Q: The target is a FeoA family protein from Exiguobacterium: MTDLAMIPIGKPVVMTDLNKIEDRLRRRLLALGFYEGCPIVVRRRASFQGPLTIEQRDHHQMIAIRKSDAKNIGVFLP

The starting antibody Fv, numbered sequentially along each chain, is: VH: EVQLVESGGGLVQPGGSLRLSCAASGFTFSSYEMNWVRQAPGKGLEWVGFILPKSLNYTTEYSTSVKGRFTISRDNSKNTLYLQMNSLRAEDTAVYYCARGQFHQIFGFWGQGTLVTVSS VL: DIQMTQSPSSLSASVGDRVTITCRASSSDFFLHWYQQKPGKAPKLLIYDASNLQSGVPSRFSGSGSGTDYTLTISSLQPEDFATYYCQQVDILLYTFGQGTKLEIK

This is the structural model for those sequences.
């Protein structure tokens, strides 16, 4: 199981596991269209220990995600 | 070119209500998160809230200072964003801006604002 | 919750000066953006993600920093740069502006 923090910029993946992040963050991600099974792409990485920007490919929504949280988000490489 | 034009500001008594509009053009309005940001006279910027596209169920979020009193809505057929303000207080006196949210919720495009004055 | 402290709250400078404005955050895991606002006008995005210049912004503006400490630098101040500058943090859980730094002509 690969975590989101390891994914290269531009690599399409599917979110598979949101159970390891805190409940407030999980609820906010779901509200913004980021759910288990959705297709995403990492669009940017901030420098050293900074956040990632991810795009929800079906809705074209982009959000910042903390690197520490991305380490706890499971993804699948199709 | 992207344009956002707010209207509907004015003088209102405490406890009153007012609805602001933001007319959008130059982009596919229905696909964007839209935000309200306000600025009290001589003060800094304060985020008020956002509304997401229909594809995300028009989900809204508000700052704690306005939650329960303000309602954000949109009409995608008219390319218009709305802010319904109820139970207005003196501290709601501000210039209200609409802003297009995108990528990291960066506010890259702003209207020129509309002034709301809450005064007896 | 993330708190932003901008400093200085105001400063005076002359055309041609190098100016540095700072923004300190209570945590290190968010994106930071800078906005310029002139009196009577809407804010304008200058810098996103700490260091990326927005399209159309002059190259004399730059941003740097990481972790909790961020700076906006104007390398050679021009008359049109006298304005108030805001930092903004963006975290999926929290949206916050700094209190602002007013830059005035000496």

A: Every structure and effect on binding described here is computed, not measured.

Q: Light-chain D29 touches target R66 and hydrogen-bonds to target K67 and S68, while light-chain F30 grazes target P51. Does light-chain D29L/F30G improve complementarity?

A: No, predicted binding worsens. Both new residues only skim target P51 and R66. Leucine's side chain cannot hydrogen-bond, which may explain the loss.

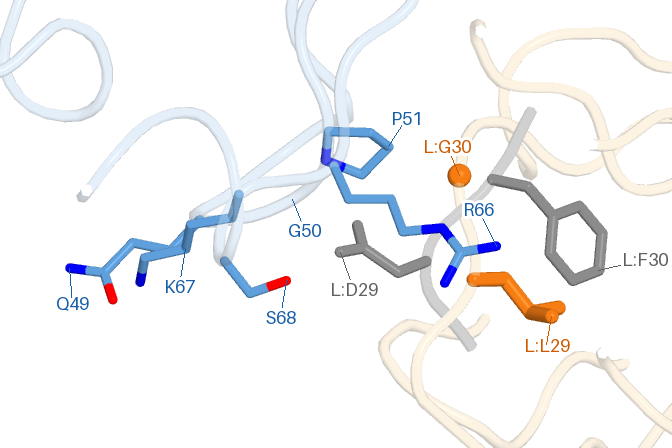
Light-chain D29L/F30G near target R66, K67 and S68, with old side chains gray, new ones orange and target residues blue. Here and below, any dashes link polar atoms that lie close in one sampled model; the text follows the consensus of the predictions, so the two can differ.

Q: Heavy-chain L56 contacts target L32, H59 and Q61; light-chain F30 and D49 graze the target. Would heavy-chain L56I with light-chain F30G/D49E give me a better binder?

A: No, a worse one is predicted. No reliable pose emerges to explain why.

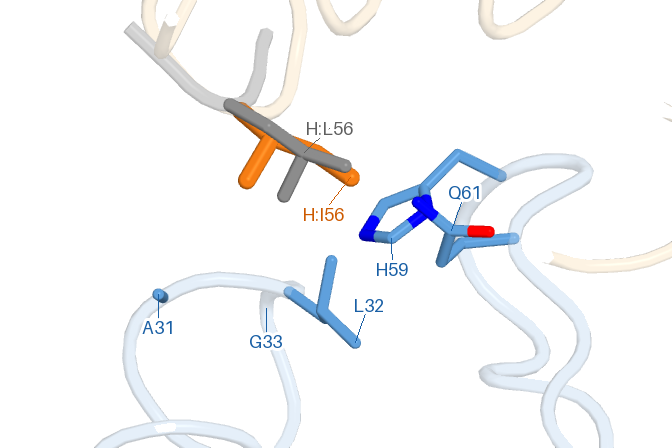
Heavy-chain L56I near target L32, H59 and Q61.

Q: Light-chain Y48 touches target R44, light-chain D91 salt-bridges target R66, and light-chain L93 meets target R24 and L25. Does light-chain Y48D/D91M/L93Q damage the interface?

A: No, predicted binding holds, and the starting design remains the template. Aspartate pairs with target R44, methionine lies along target A64 to R66, and glutamine's backbone bonds to target R28. These gains may offset the lost salt bridge and light-chain D29's lost hydrogen bonds.

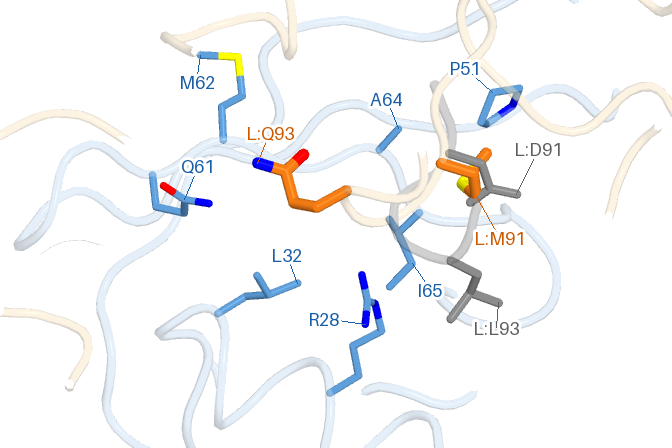
Light-chain D91M/L93Q near target R28, L32 and A64, with the old binder overlaid on the new pose.

Q: Heavy-chain H104 hydrogen-bonds to target T53, while heavy-chain E33 and I106 make little or no contact. Is heavy-chain E33Y/H104L/I106D tolerated?

A: No, predicted affinity falls sharply, and the binder cannot be placed reliably. Losing histidine's hydrogen bond may contribute.

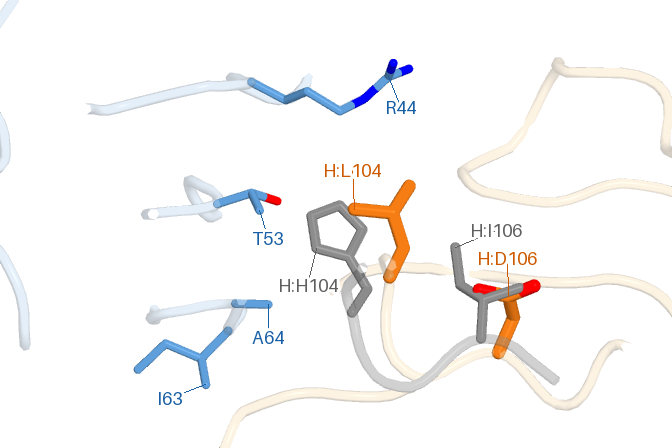
Heavy-chain H104L/I106D near target R44 and T53.

Q: Light-chain N52 grazes target R44, light-chain D91 pairs with target R66, and light-chain L93 meets target R24 and L25. Does light-chain N52W/D91Y/L93Q improve the fit?

A: No, modelled binding is about unchanged. Tryptophan stays peripheral, tyrosine hydrogen-bonds to target D69, and glutamine meets target L32 and I63. The new contacts seem only to replace those lost.

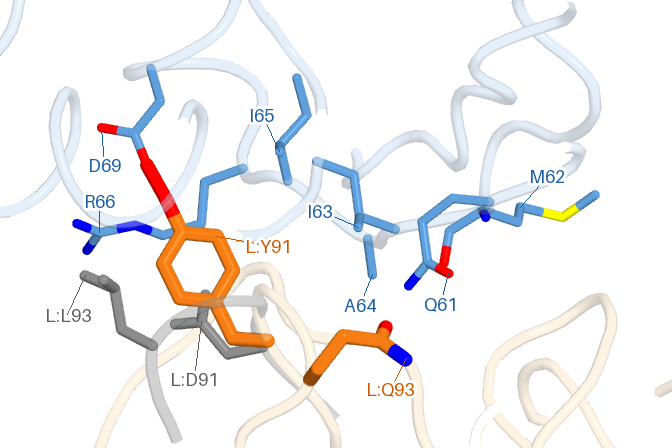
Light-chain D91Y/L93Q near target I63, R66 and D69, with the old binder overlaid on the new pose.

Q: Would heavy-chain H104Q with light-chain L93A, changing the residues against target T53, R24 and L25, make a better binder?

A: No, it is expected to bind worse. Glutamine only brushes target M62, and alanine target L32, so the lost hydrogen bond and packing probably go uncompensated.

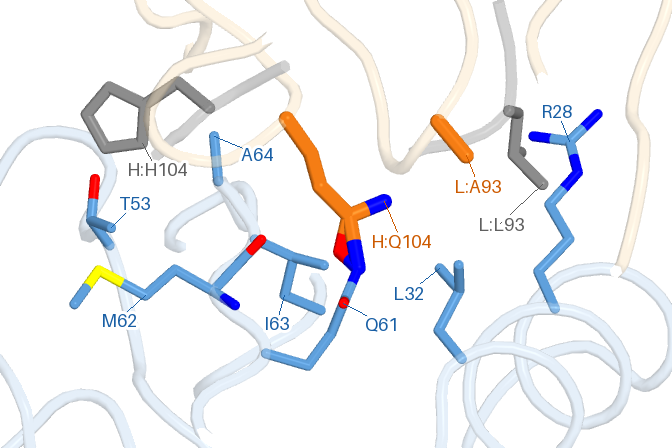
Heavy-chain H104Q and light-chain L93A near target L32, T53 and M62.

Q: Light-chain I92 nestles among target L25, R28, L29, L32 and I63, and light-chain D29 bonds to target K67 and S68. Does light-chain D29L/I92G damage the interface?

A: Yes, predicted binding suffers greatly, with no dependable pose. Glycine presumably leaves that largely hydrophobic patch uncovered and loosens the loop, compounding the loss of aspartate.

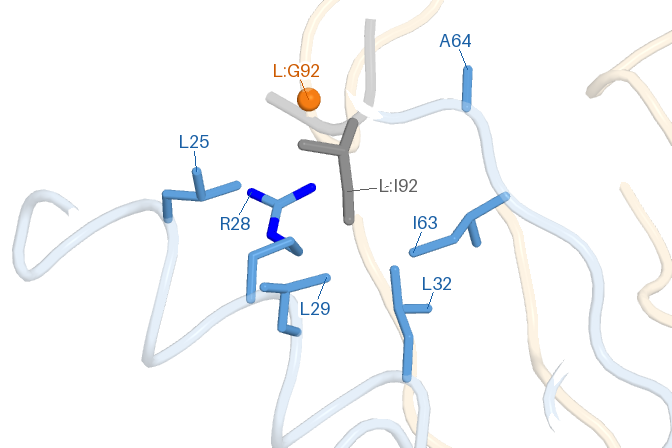
Light-chain I92G near target L25, L29 and L32, overlaid on the template's pose.

Q: Heavy-chain F103 rests against target R44 and M62, and light-chain Y95 grazes target R28. Is heavy-chain F103Y with light-chain Y95K tolerated?

A: No, computed affinity drops steeply. The pose is uncertain, but lysine may repel target R28.

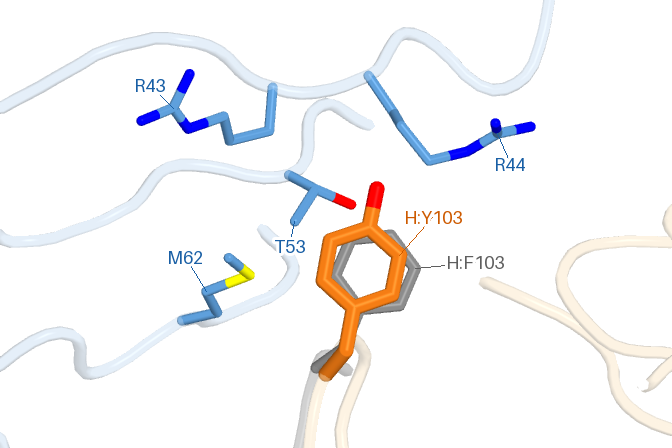
Heavy-chain F103Y near target R44 and M62.

Q: Light-chain N52 and Y95 only skim target R44 and R28, respectively. Does light-chain N52E/Y95V improve complementarity?

A: No, predicted binding stays level. Glutamate salt-bridges target R44, while valine makes no stable contact. The cost of shedding water may cancel the charge pair's benefit.

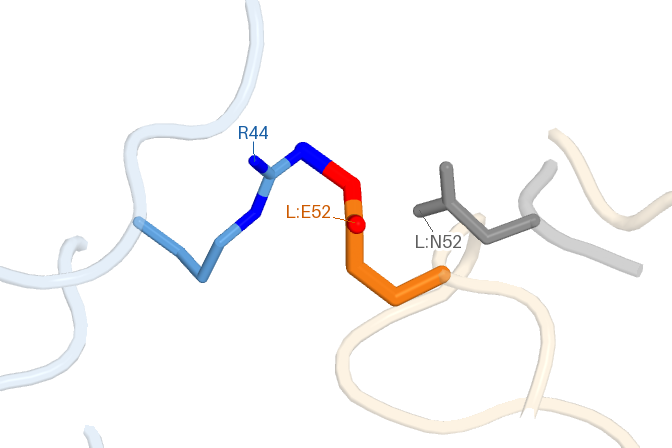
Light-chain N52E beside target R44.

Q: Heavy-chain F103 meets target R44 and M62, and light-chain I92 covers the patch around target L25. Would heavy-chain F103D with light-chain I92P give me a better binder?

A: Yes, a better one is predicted, and it becomes the template. Aspartate touches target M62; proline keeps target L25 and the backbone bond to target R28. Light-chain D29 loses its hydrogen bonds, so contacts alone don't explain the gain. Proline may stiffen CDR-L3, and aspartate may suit nearby target R44.

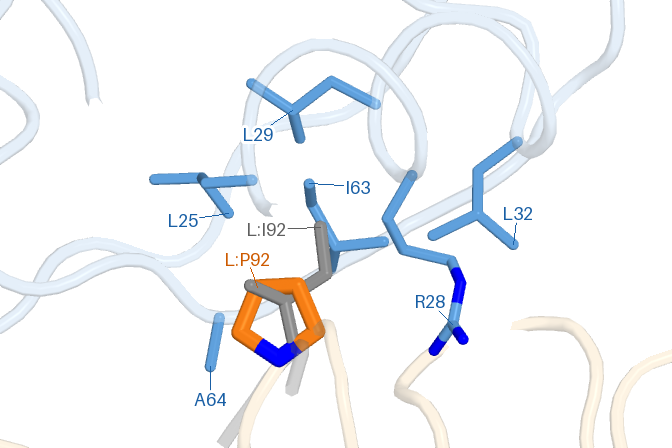
Light-chain I92P near target L25, R28 and L32.

Q: Light-chain D29 now only brushes the target around P51 and R66, and light-chain Y48 grazes target R44. Does light-chain D29G/Y48R harm the interface?

A: No, modelled binding holds, and the template stays. Glycine makes little contact, and arginine sits near target R44 despite their like charges. The aspartate probably has little to lose in this pose.

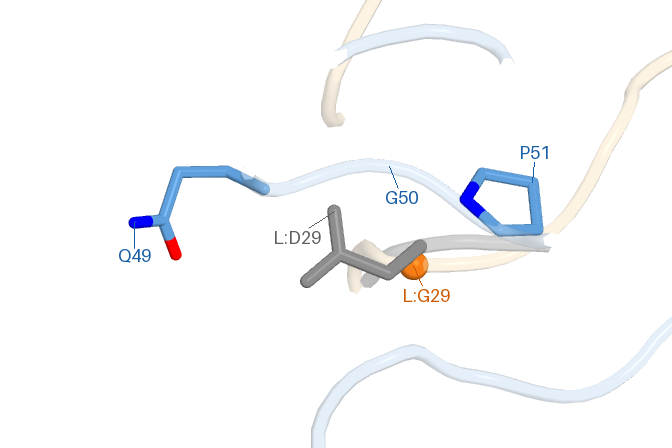
Light-chain D29G near target Q49, G50 and P51.

Q: Light-chain F31 lies against target R44 to A46, P51 to T53 and A64; heavy-chain H104 now grazes target M62. Is heavy-chain H104E with light-chain F31E tolerated?

A: No, much of the predicted affinity is lost, and no clear pose remains. Glutamate probably cannot replace the ring's broad packing.

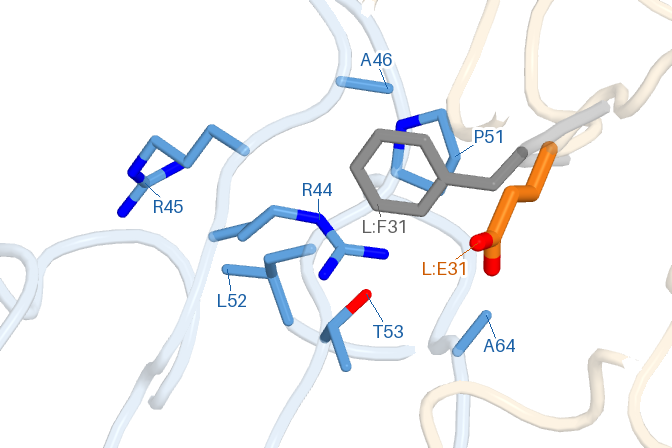
Light-chain F31E near target R44, P51 and L52.

Q: Does light-chain D29T/F31Y, changing that same ring and the loosely engaged aspartate, improve the fit?

A: No, modelled binding is far worse, without a trustworthy pose. Tyrosine's hydroxyl may fit poorly, though threonine's effect cannot be separated.

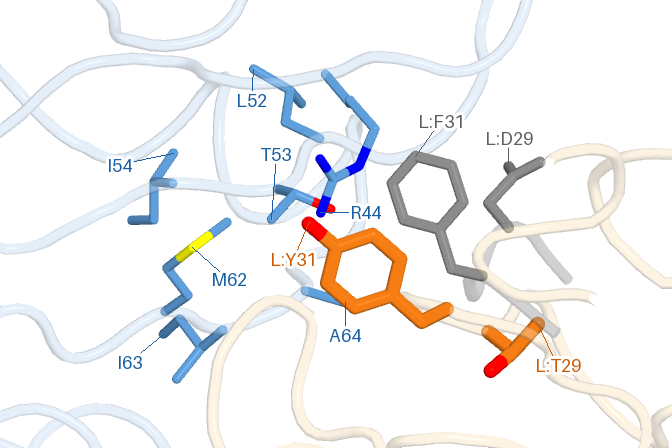
Light-chain D29T/F31Y near target L52, T53 and A64, overlaid on the template's pose.

Q: Light-chain L93 contacts target R24, L25 and R28, light-chain F31 lies around target P51, and heavy-chain H104 skims target M62. Would heavy-chain H104F with light-chain F31W/L93F make a better binder?

A: Yes, predicted binding improves, making this the template. Heavy-chain F104 reaches target L32 and M62 to A64. Tryptophan keeps most of the old packing and hydrogen-bonds to target T53, while light-chain F93 retains leucine's partners. Fuller hydrophobic coverage plausibly helps, as may light-chain D29's restored hydrogen bonds.

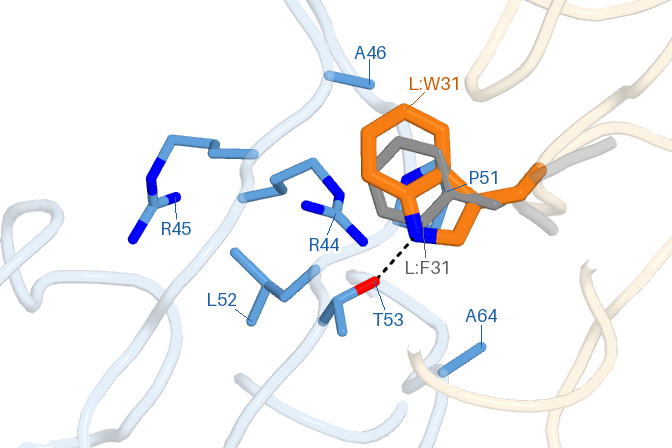
Light-chain F31W near target R44, P51 and T53.

Q: Heavy-chain L56 touches target L32, H59 and Q61, light-chain D29 bonds to target K67 and S68, and light-chain F93 leans on the target's R24 helix. Does heavy-chain L56V with light-chain D29I/F93L damage the interface?

A: Yes, computed binding suffers badly, and the pose changes. Valine keeps only target L32, isoleucine grazes target R24, and leucine meets target R28 and A31. Several anchors probably weaken together.

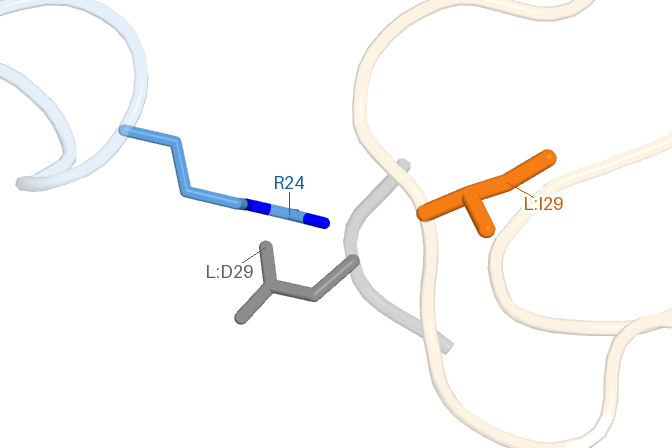
Light-chain D29I near target R24, with the old binder overlaid on the new pose.

Q: Heavy-chain S55 grazes target H59, beside heavy-chain L56 on target L32, H59 and Q61. Is heavy-chain S55G/L56N tolerated?

A: No, predicted affinity falls greatly. Both residues shift toward target A31, whose backbone hydrogen-bonds to asparagine, and the salt bridges to target R28 rearrange. A polar contact seems a poor substitute for leucine's packing.

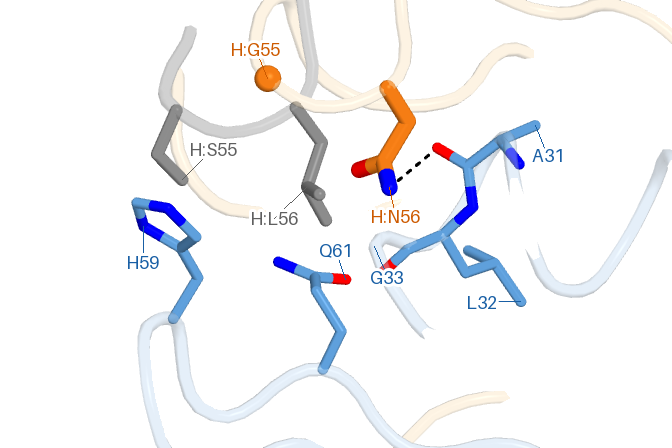
Heavy-chain S55G/L56N near target A31, L32 and H59.

Q: Does heavy-chain L56Q with light-chain F93Q, replacing that leucine and the ring against target R24, L25 and R28, improve complementarity?

A: No, modelled binding is much worse, and the pose is unresolved. Making both hydrophobic contacts polar is the likely cause.

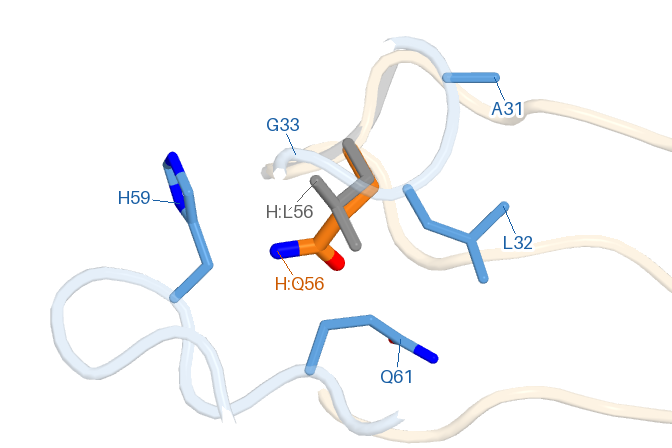
Heavy-chain L56Q near target L32, H59 and Q61, overlaid on the template's pose.

Q: Heavy-chain P53 brushes target Q61, and light-chain D29 bonds to target K67 and S68. Would heavy-chain P53T with light-chain D29G give me a better binder?

A: No, a worse one is predicted. Neither new residue makes much contact, and light-chain D91 loses its salt bridge to target R66. Glycine probably costs more in this template because the aspartate has hydrogen bonds to lose.

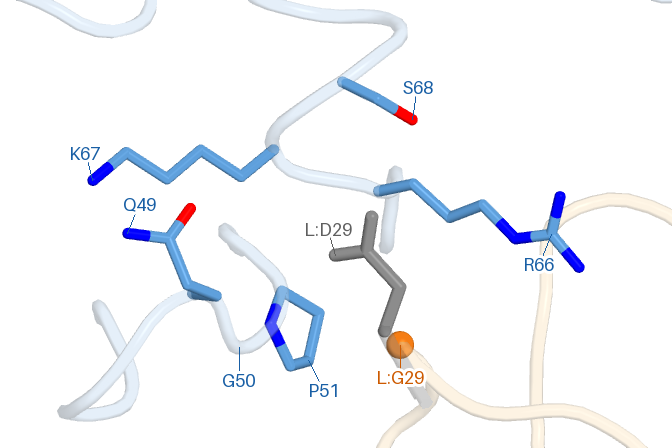
Light-chain D29G near target R66, K67 and S68.

Q: Which design is best overall?

A: The variant with heavy-chain F103D/H104F and light-chain F31W/I92P/L93F has a confidently modelled interface and is predicted to bind far better than the start: VH: EVQLVESGGGLVQPGGSLRLSCAASGFTFSSYEMNWVRQAPGKGLEWVGFILPKSLNYTTEYSTSVKGRFTISRDNSKNTLYLQMNSLRAEDTAVYYCARGQDFQIFGFWGQGTLVTVSS VL: DIQMTQSPSSLSASVGDRVTITCRASSSDFWLHWYQQKPGKAPKLLIYDASNLQSGVPSRFSGSGSGTDYTLTISSLQPEDFATYYCQQVDPFLYTFGQGTKLEIK

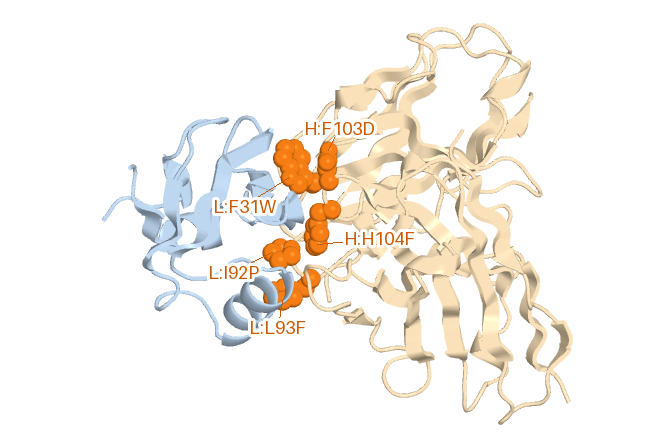
The final complex, with the target pale blue, the binder pale orange and side chains changed from the start as orange spheres.

Q: What does this target want from a binder?

A: The predictions favor hydrophobic packing bordered by acidic residues. The packing comes from heavy-chain L52, L56 and F104 around target L32, light-chain W31 around target P51, and light-chain P92 and F93 against the helix bearing target L25.

Among the acids, heavy-chain E61 pairs with target R28, heavy-chain D103 and light-chain D49 with target R44, and light-chain D91 with target R66, although that pair appears replaceable. Light-chain D29 hydrogen-bonds to target K67 and S68.

The predictions disfavor variants that replace heavy-chain L56, put glutamate or tyrosine at light-chain 31, or put glycine at light-chain 92 or lysine at light-chain 95. They also favor keeping light-chain D29 wherever it makes its hydrogen bonds. Because the substitutions come in groups, each single-position preference remains an inference.